The target was Glu S.griseus protease inhibitor, from flowering plants: MTDVCSDTGKSSWPELVGISGEVAVQIIVRENPKVRSTIVKEGMMVTMDFRCDRVRVWVDKYGIVKDIPQIG

The starting binder was a nanobody of 125 residues: QVQLQESGGGTVQPGGSLKLSCSAAPESFSSLESLGWFRQAPGQEREFVAGIYRSSGTTYYADSVKGRFTISRDNAMNAVYLQMNSVKAEDTAVYYCAASDTYVNVDNAEQYDYWGQGTQVTVSS

The two are predicted to dock like this:
């Protein structure tokens, strides 16, 4: 996979799996001020585009981060 | 599309208090996650004043206003407020309400999608 976002700073947050999605989004936008973030519940439909300024935080039904948050 | 409208501006003496309000239409603030107040004095760049996340209620303040200003929400009134206490001449500016659907870095004006027209606050003796 070609990395087209080389100037965006930190691009992945594997350390946030298993914590509250609410806490995760705040950490993400503080650590990389160039991105904006949303919480996405499992099963929700999202667009299939790619953005260098977006981090989707996928959570389970309890609001806990289930997938590694990353730019995309 | 969201329209933001500020109110409550005016003239206040140094050391006084003023409460600014921001309303949203046709959407309510319940659909807007990041909310902020910014200000701009003549000849200056726009600067962050205070911000709040809808879901967590976490608040942030510029150092220049910390301890004097309070940002808050009122879901029943569908409003966001900026309570300005112990005002100083340096607080004279046009104050703007801003919002985004997503979590943004609250002090980064470029990430906010919706802006009000501004309300003038003048601190004078």
């Amino acid at each position: 996979m070609t990395d087209v976002c080389s100037d965006t700073g930190k691009s992945s947050w594997p350390e946030l799996v298993g914590i509250s999605g609410e806490v995760a989004v705040q950490i993400i936008v503080r650590e990389n001020p160039k991105v904006r973030s949303t919480i996405v519940k499992e099963g929700m439909m999202v667009t299939m585009d790619f953005r260098c300024d977006r981090v989707r935080v996928w959570v389970d039904k309890y609001g806990i981060v289930k997938d590694i948050p990353q730019i995309g | 599309q969201v329209q933001l409208q500020e109110s409550g501006g005016g003239t206040v003496q140094p050391g006084g208090s003023l409460k600014l309000s921001c309303s949203a239409a046709p959407e309510s603030f319940s659909s807007l996650e990041s909310l902020g107040w910014f200000r701009q004095a003549p000849g200056q760049e726009r600067e962050f004043v205070a911000g709040i996340y809808r879901s967590s209620g976490t608040t942030y303040y510029a150092d220049s206003v910390k301890g004097r200003f309070t940002i808050s929400r009122d879901n029943a009134m569908n409003a966001v407020y900026l309570q300005m206490n112990s005002v100083k001449a340096e607080d004279t500016a046009v104050y703007y309400c801003a919002a985004s659907d997503t979590y943004v870095n609250v002090d980064n004006a470029e990430q906010y999608d919706y802006w009000g027209q501004g309300t003038q606050v003048t601190v004078s003796s």

The site comprised a helical stretch of the target (Glu22, Val25, Gln26, Val29, Arg30), a loop (Pro33, Lys34, Val35) and a strand (Arg36, Ser37, Thr38). All structures and binding effects here were computed, and none is an experimental finding. Numbering runs sequentially along each chain, with no antibody scheme.

At the start, the binder's CDR2 loop met target Gln26 through Tyr53, Ser56 and Thr58. Its CDR3 loop spanned the site, with Tyr103 between helix and strand, Thr102, Val104 and Asp113 at the strand, and Asn105 and Gln111 at the target's loop. Each variant was built on, and compared with, the best design so far, called the incumbent.

The sequence containing Ser56→Gly, in CDR2, was predicted to bind about as tightly as the starting design. Glycine gave up the serine's hydrogen bond to target Gln26, while binder Thr102 gained packing against target Arg36. The lost bond was apparently dispensable or offset, and Ser56 stayed.

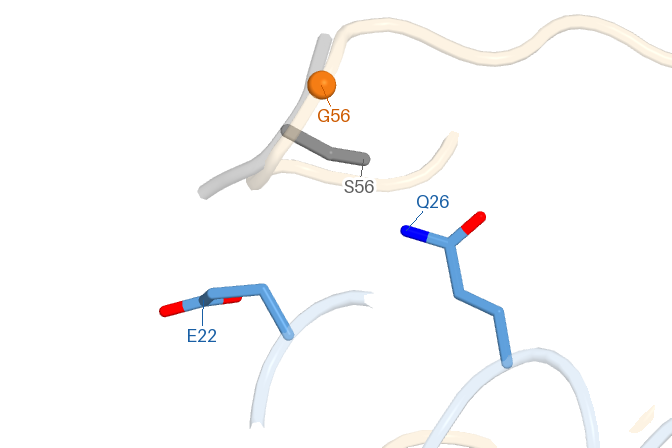
Ser56→Gly near target Glu22 and Gln26, with the old side chain in gray, the new in orange and target residues in blue. Throughout, dashed lines are the polar contacts of just the one model drawn; some don't hold up in repeat predictions, and the text doesn't count them.

After Asp113→Leu, in CDR3, modelled binding was essentially unchanged. The salt bridge to target Arg36 became a packing contact. Elsewhere, binder Ser100 gained a hydrogen bond to Arg36, and binder Asn105 and Asp107 gained a hydrogen bond and a salt bridge, respectively, to target Arg30. These may have made up for the lost charge pair, but the incumbent stood.

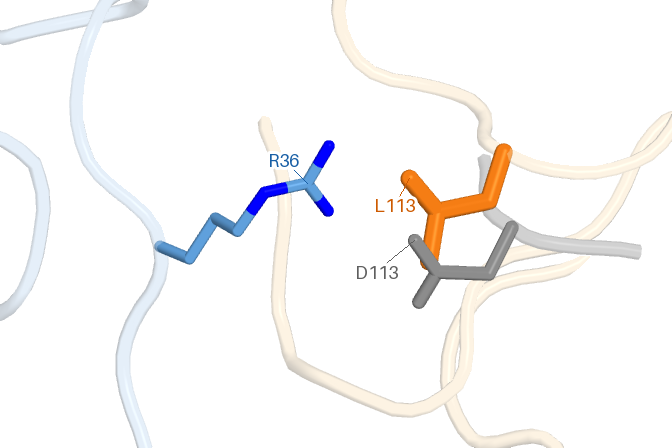
Asp113→Leu beside target Arg36.

Under Tyr103→Phe, in CDR3, the predicted interaction was disfavoured. The tyrosine had hydrogen-bonded to target Glu22, packed against Val25 and Ser37, and paired its backbone with that of Ser37. The variant could not be placed reliably on the target. Phenylalanine lacks only the hydroxyl, which suggested that the bond to Glu22 mattered, and Tyr103 was kept.

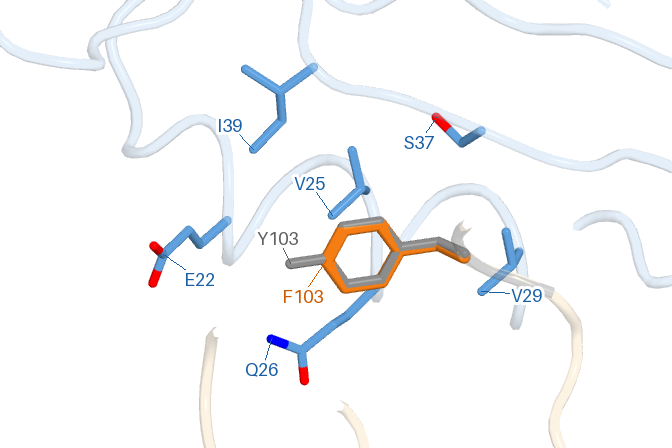
Tyr103→Phe among target Glu22, Val25, Gln26, Val29, Ser37 and Ile39.

For Thr102→Ile, Val104→Asp and Asn105→Leu, made together in CDR3, the computed result was a large loss. The original residues had rested against target Thr38, Arg36 and Pro33, respectively, and no dependable pose remained. Putting a charge where valine had packed may have been costly, but the effects could not be separated. The variant was dropped.

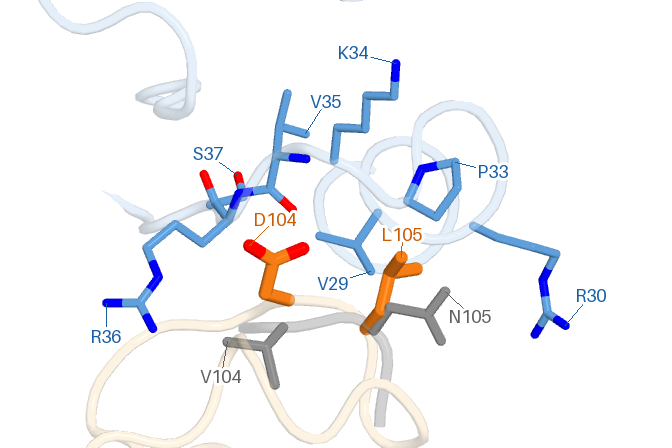
Val104→Asp and Asn105→Leu laid onto the earlier design's pose, near target Arg30, Pro33 and Arg36.

Tyr103→Arg, when placed in the incumbent, shifted predicted binding sharply for the worse and was discarded. Arginine could in principle pair with target Glu22, yet no convincing complex emerged. A flexible, charged chain was probably a poor substitute for a ring lying against Val25 and Ser37.

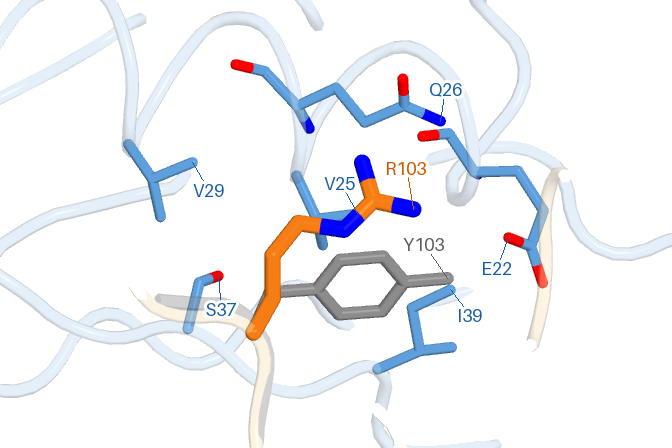
Tyr103→Arg laid onto the earlier design's pose, near target Glu22, Val25 and Ser37.

The sequence containing Ser55→Lys, in CDR2, was predicted to bind more tightly and became the incumbent. Serine had only grazed target Glu22, whereas the longer lysine packed against it. Greater reach and a positive charge near an acidic residue plausibly helped, although no salt bridge appeared in this model.

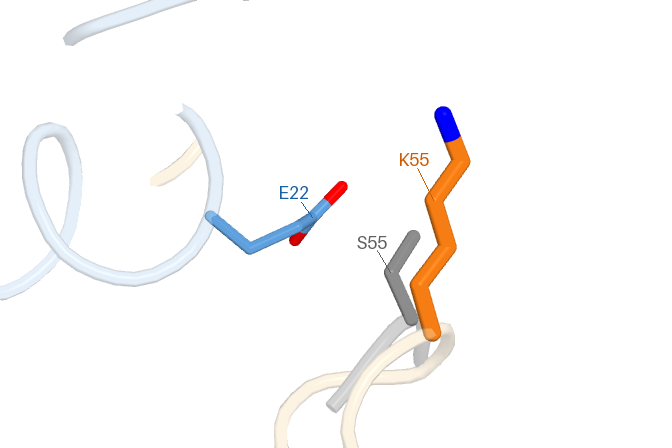
Ser55→Lys beside target Glu22.

After Glu110→Arg, in CDR3, expected binding stayed about level. Neither residue made lasting contact with the target, which probably explained why even a charge reversal mattered so little. Glu110 remained.

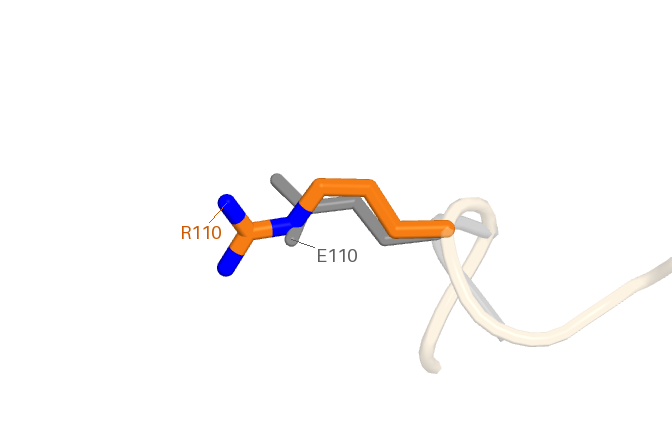
Glu110→Arg, with no target residue close enough to be drawn.

Under Tyr103→Ser, the modelled interaction was strongly disfavoured, and the tyrosine again stayed. No reliable pose was found. Serine has a hydroxyl, but is presumably too short to carry it to target Glu22 or to cover Val25. Together, the replacements at this position suggested that both ring and hydroxyl were needed.

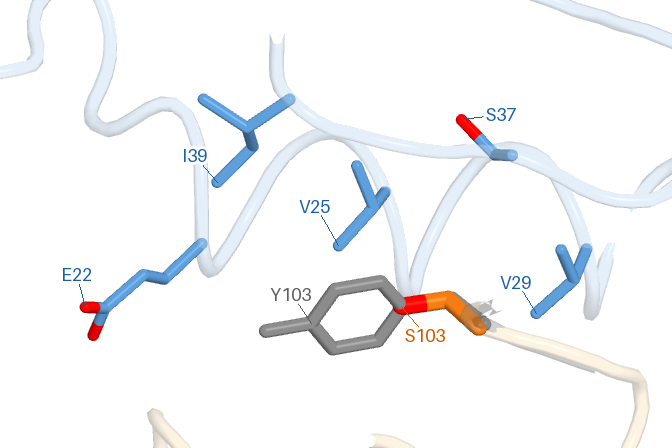
Tyr103→Ser near target Glu22, Val25, Val29, Ser37 and Ile39.

For Tyr53→Arg, Ser56→Gly and Tyr60→Trp, all in CDR2, the prediction was a large loss, and none was kept. In the incumbent, Tyr53 packed against target Gln26, Ser56 brushed it, and Tyr60 lay lightly on Gln26 and Arg30. The variant's placement was uncertain. Since Ser56→Gly alone had been tolerated earlier, suspicion fell on the tyrosine replacements, without singling out either.

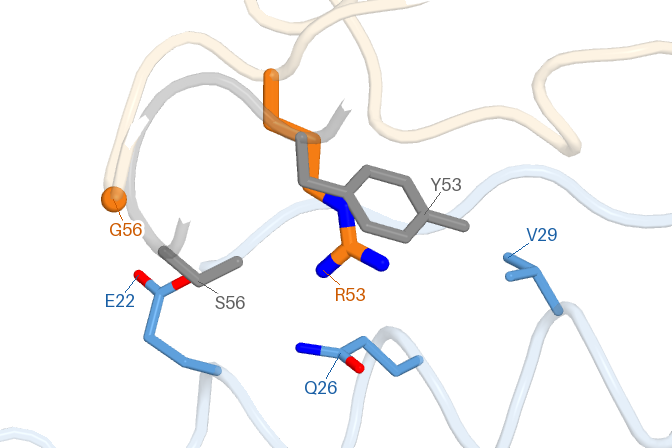
Tyr53→Arg and Ser56→Gly near target Glu22, Gln26 and Val29.

Asp113→Lys shifted computed binding unfavourably and was set aside. The salt bridge to target Arg36 disappeared, and lysine, unlike leucine earlier, found no steady contact in its place. Repulsion between like charges may have added to the cost.

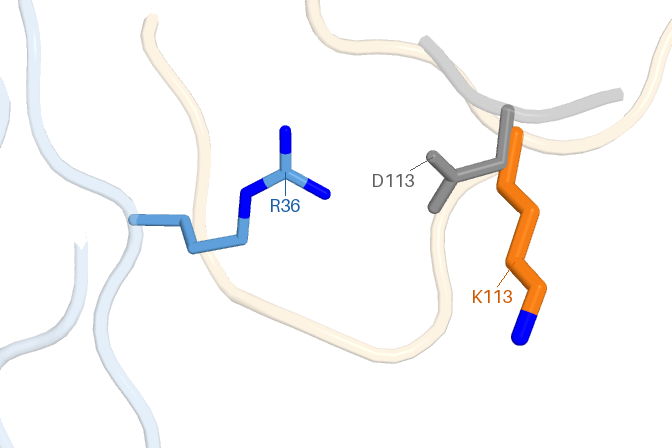
Asp113→Lys beside target Arg36.

The sequence containing Ser100→Ala, in CDR3, was predicted to bind more tightly and took over as incumbent. Ser100 had by then been hydrogen-bonding to target Arg36, which alanine scarcely touched. The contacts did not explain the gain, a reminder that a hydrogen bond is not always a net benefit.

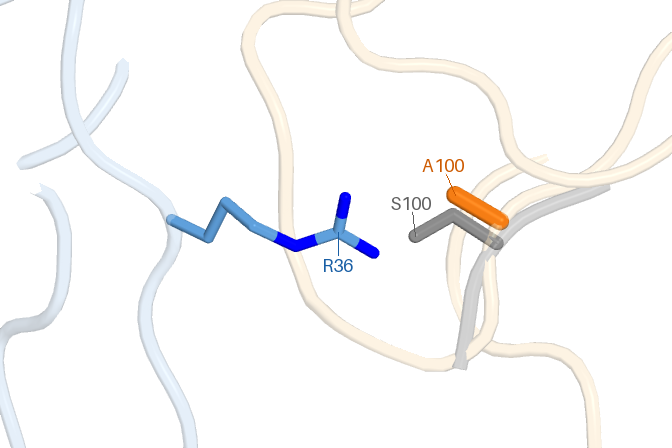
Ser100→Ala beside target Arg36.

After Tyr53→His and Tyr60→Val in CDR2, with Thr102→Lys in CDR3, predicted binding fell steeply. The tyrosines had packed against target Gln26 and Arg30, respectively, while Thr102 had hydrogen-bonded to Arg36 and packed against Thr38. No trustworthy pose survived. Smaller side chains on the helix and a positive charge near Arg36 were both possible causes, and the incumbent stood.

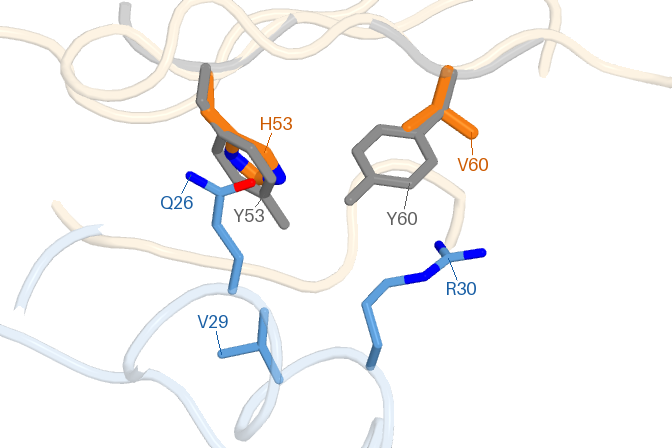
Tyr53→His and Tyr60→Val laid onto the earlier design's pose, near target Gln26, Val29 and Arg30.

Under Asp107→Glu, in CDR3, the modelled interaction was favoured, and the replacement was carried forward. Both acids formed a salt bridge with target Arg30. Glutamate's extra methylene may have let the charges meet with less strain, though the type of contact did not change.

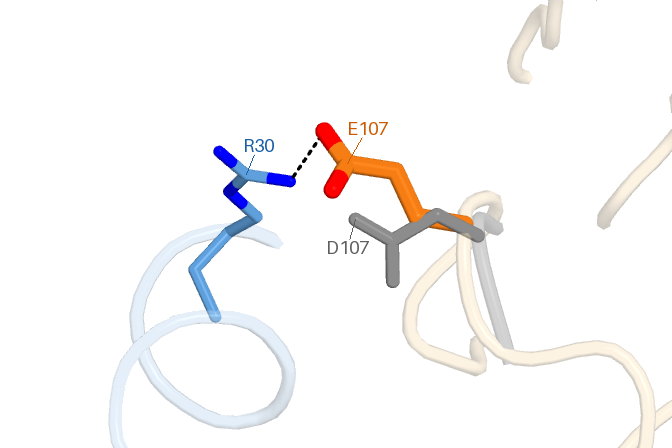
Asp107→Glu beside target Arg30.

For Asp113→Ser, the computed result was a loss, so aspartate stayed. Serine surrendered the salt bridge to target Arg36 and held no other steady contact. Since a neutral residue also did harm, repulsion was not needed to explain a loss here. The position seemed to require some engagement of Arg36, by charge or by packing.

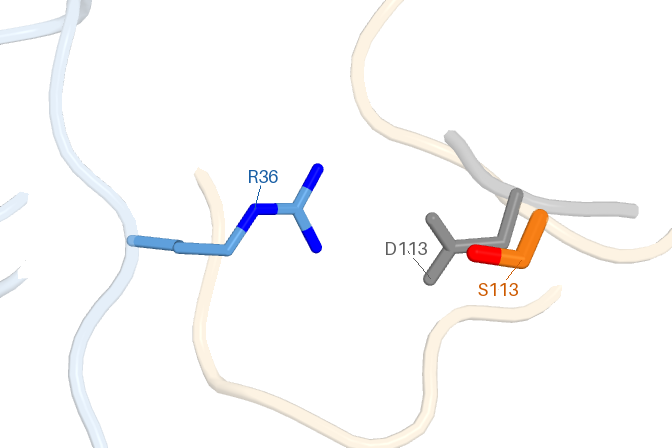
Asp113→Ser beside target Arg36.

Tyr112→Phe, in CDR3, left predicted binding about where it was and was not adopted. Neither ring engaged the target steadily, so this hydroxyl, unlike that of Tyr103, had no target partner to lose. Binder Lys55 gained a salt bridge to target Glu22, without evident benefit.

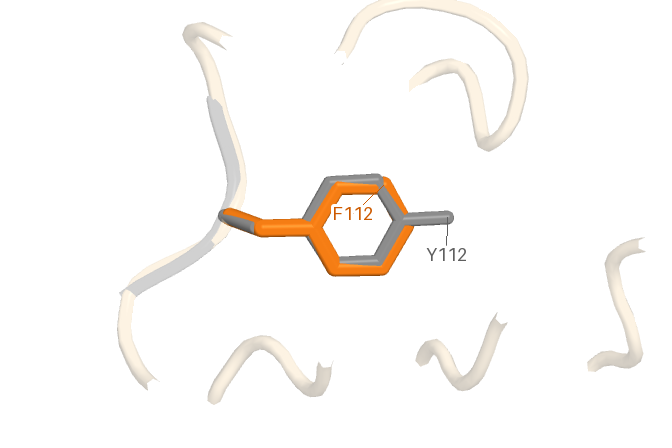
Tyr112→Phe, with no target residue near enough to be shown.

The sequence containing Tyr60→Ser in CDR2, with Gln111→Glu and Asp113→Met in CDR3, was predicted to bind far more loosely and was discarded. Tyr60 had packed against target Arg30, and Asp113 had paired with Arg36. Gln111 had hydrogen-bonded to the backbone of Pro33 and Val35, and through its own backbone to Arg36. Glutamate lacks glutamine's side-chain hydrogen-bond donor, but with several supports altered and no reliable pose, the cause remained open.

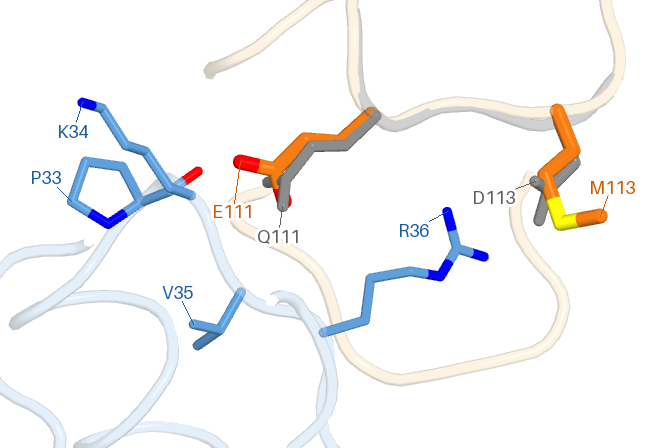
Gln111→Glu and Asp113→Met laid onto the earlier design's pose, near target Pro33, Lys34, Val35 and Arg36.

After Asn108→Leu, in CDR3, modelled binding was about the same. A hydrogen bond to the backbone of target Pro33 gave way to packing against that residue, and binder Tyr103 gained contact with target Ile39. The trade of polar for nonpolar contact looked roughly even, and the incumbent was unchanged.

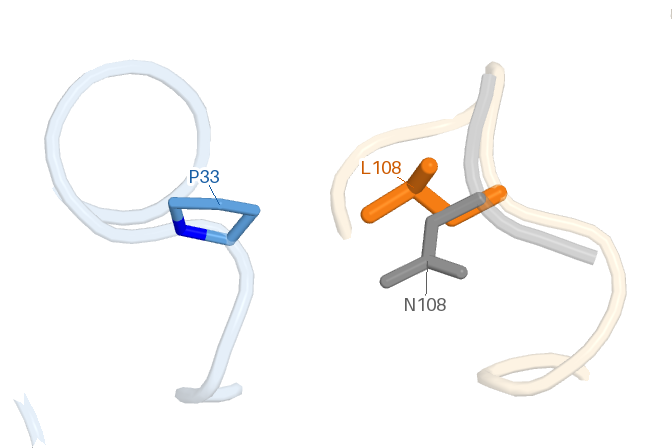
Asn108→Leu beside target Pro33.

Under Ser31→Ile in CDR1, with Asn108→Leu and Gln111→Lys in CDR3, the predicted interaction was favoured, and all three entered the incumbent. Position 31 made no steady target contact before or after, and Leu108 again packed against target Pro33. Lys111 exchanged the glutamine's bonds to the backbone of Pro33 and Val35 for one to the backbone of Lys34, packed against Lys34, and kept its own backbone bond to Arg36. As Asn108→Leu alone had been neutral, the new fit of Lys111 was a plausible contributor, but no variant isolated it.

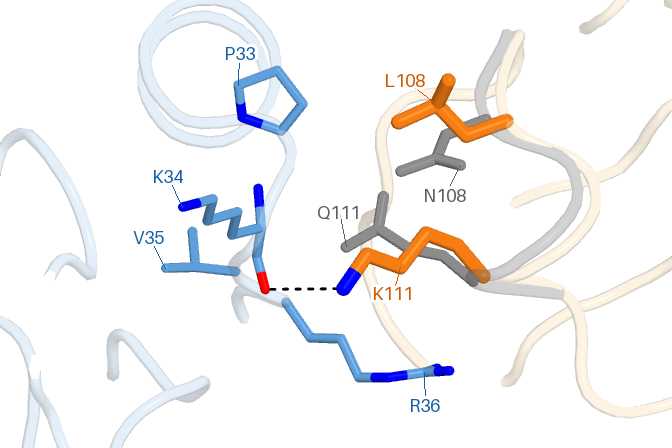
Gln111→Lys and Asn108→Leu near target Pro33, Lys34, Val35 and Arg36.

For Tyr60→Asp in CDR2, with Thr102→Lys and Val104→Leu in CDR3, the computed result was a large loss, and the incumbent stood. The original residues had held target Arg30, Arg36 and Thr38, but the variant was modelled on a different patch. Asp60 hydrogen-bonded to and packed against target Tyr62, Lys102 grazed Val17 and Gly18, and Leu104 grazed Gly18 and Ile64. The salt bridge from binder Glu107 to Arg30 also vanished. Together, the replacements apparently undid the fit to the original site.

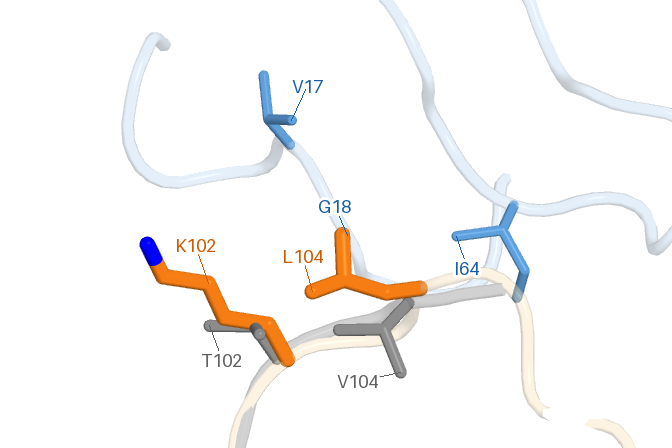
Thr102→Lys and Val104→Leu near target Val17, Gly18 and Ile64, with the old binder laid onto the new pose.

The best design overall carried Ser31→Ile, Ser55→Lys, Ser100→Ala, Asp107→Glu, Asn108→Leu and Gln111→Lys. It was predicted to bind far better than the start, with a confidently modelled interface.

Its sequence was: QVQLQESGGGTVQPGGSLKLSCSAAPESFSILESLGWFRQAPGQEREFVAGIYRKSGTTYYADSVKGRFTISRDNAMNAVYLQMNSVKAEDTAVYYCAAADTYVNVELAEKYDYWGQGTQVTVSS

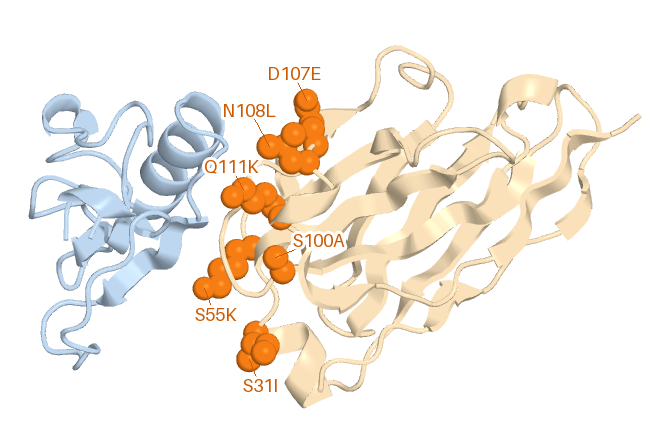
The whole final complex, with the target in pale blue, the binder in pale orange and side chains that differ from the start as orange spheres.

Above all, the predictions favoured tyrosine at binder position 103, with its ring against target Val25 and Ser37, its hydroxyl toward Glu22 and its backbone paired with the strand. They also favoured acids facing the target's arginines: glutamate at 107 for Arg30, and aspartate at 113 for Arg36, where leucine was tolerated. Lysine suited position 55, near Glu22, and alanine suited position 100. Leu108 and Lys111 fitted the Pro33–Lys34 loop, though their predicted benefit appeared only together and alongside Ile31.

The best design also retained Tyr53, Ser56 and Thr58 on target Gln26, Tyr60 on Arg30, Thr102 and Val104 on the strand, and Asn105 on Pro33. The predictions argued against phenylalanine, arginine or serine at 103, against lysine or serine at 113, and against combined replacements involving Tyr53, Tyr60, Thr102 or Val104. The replacements tried at 110 and 112, which lacked steady target contact, made little predicted difference.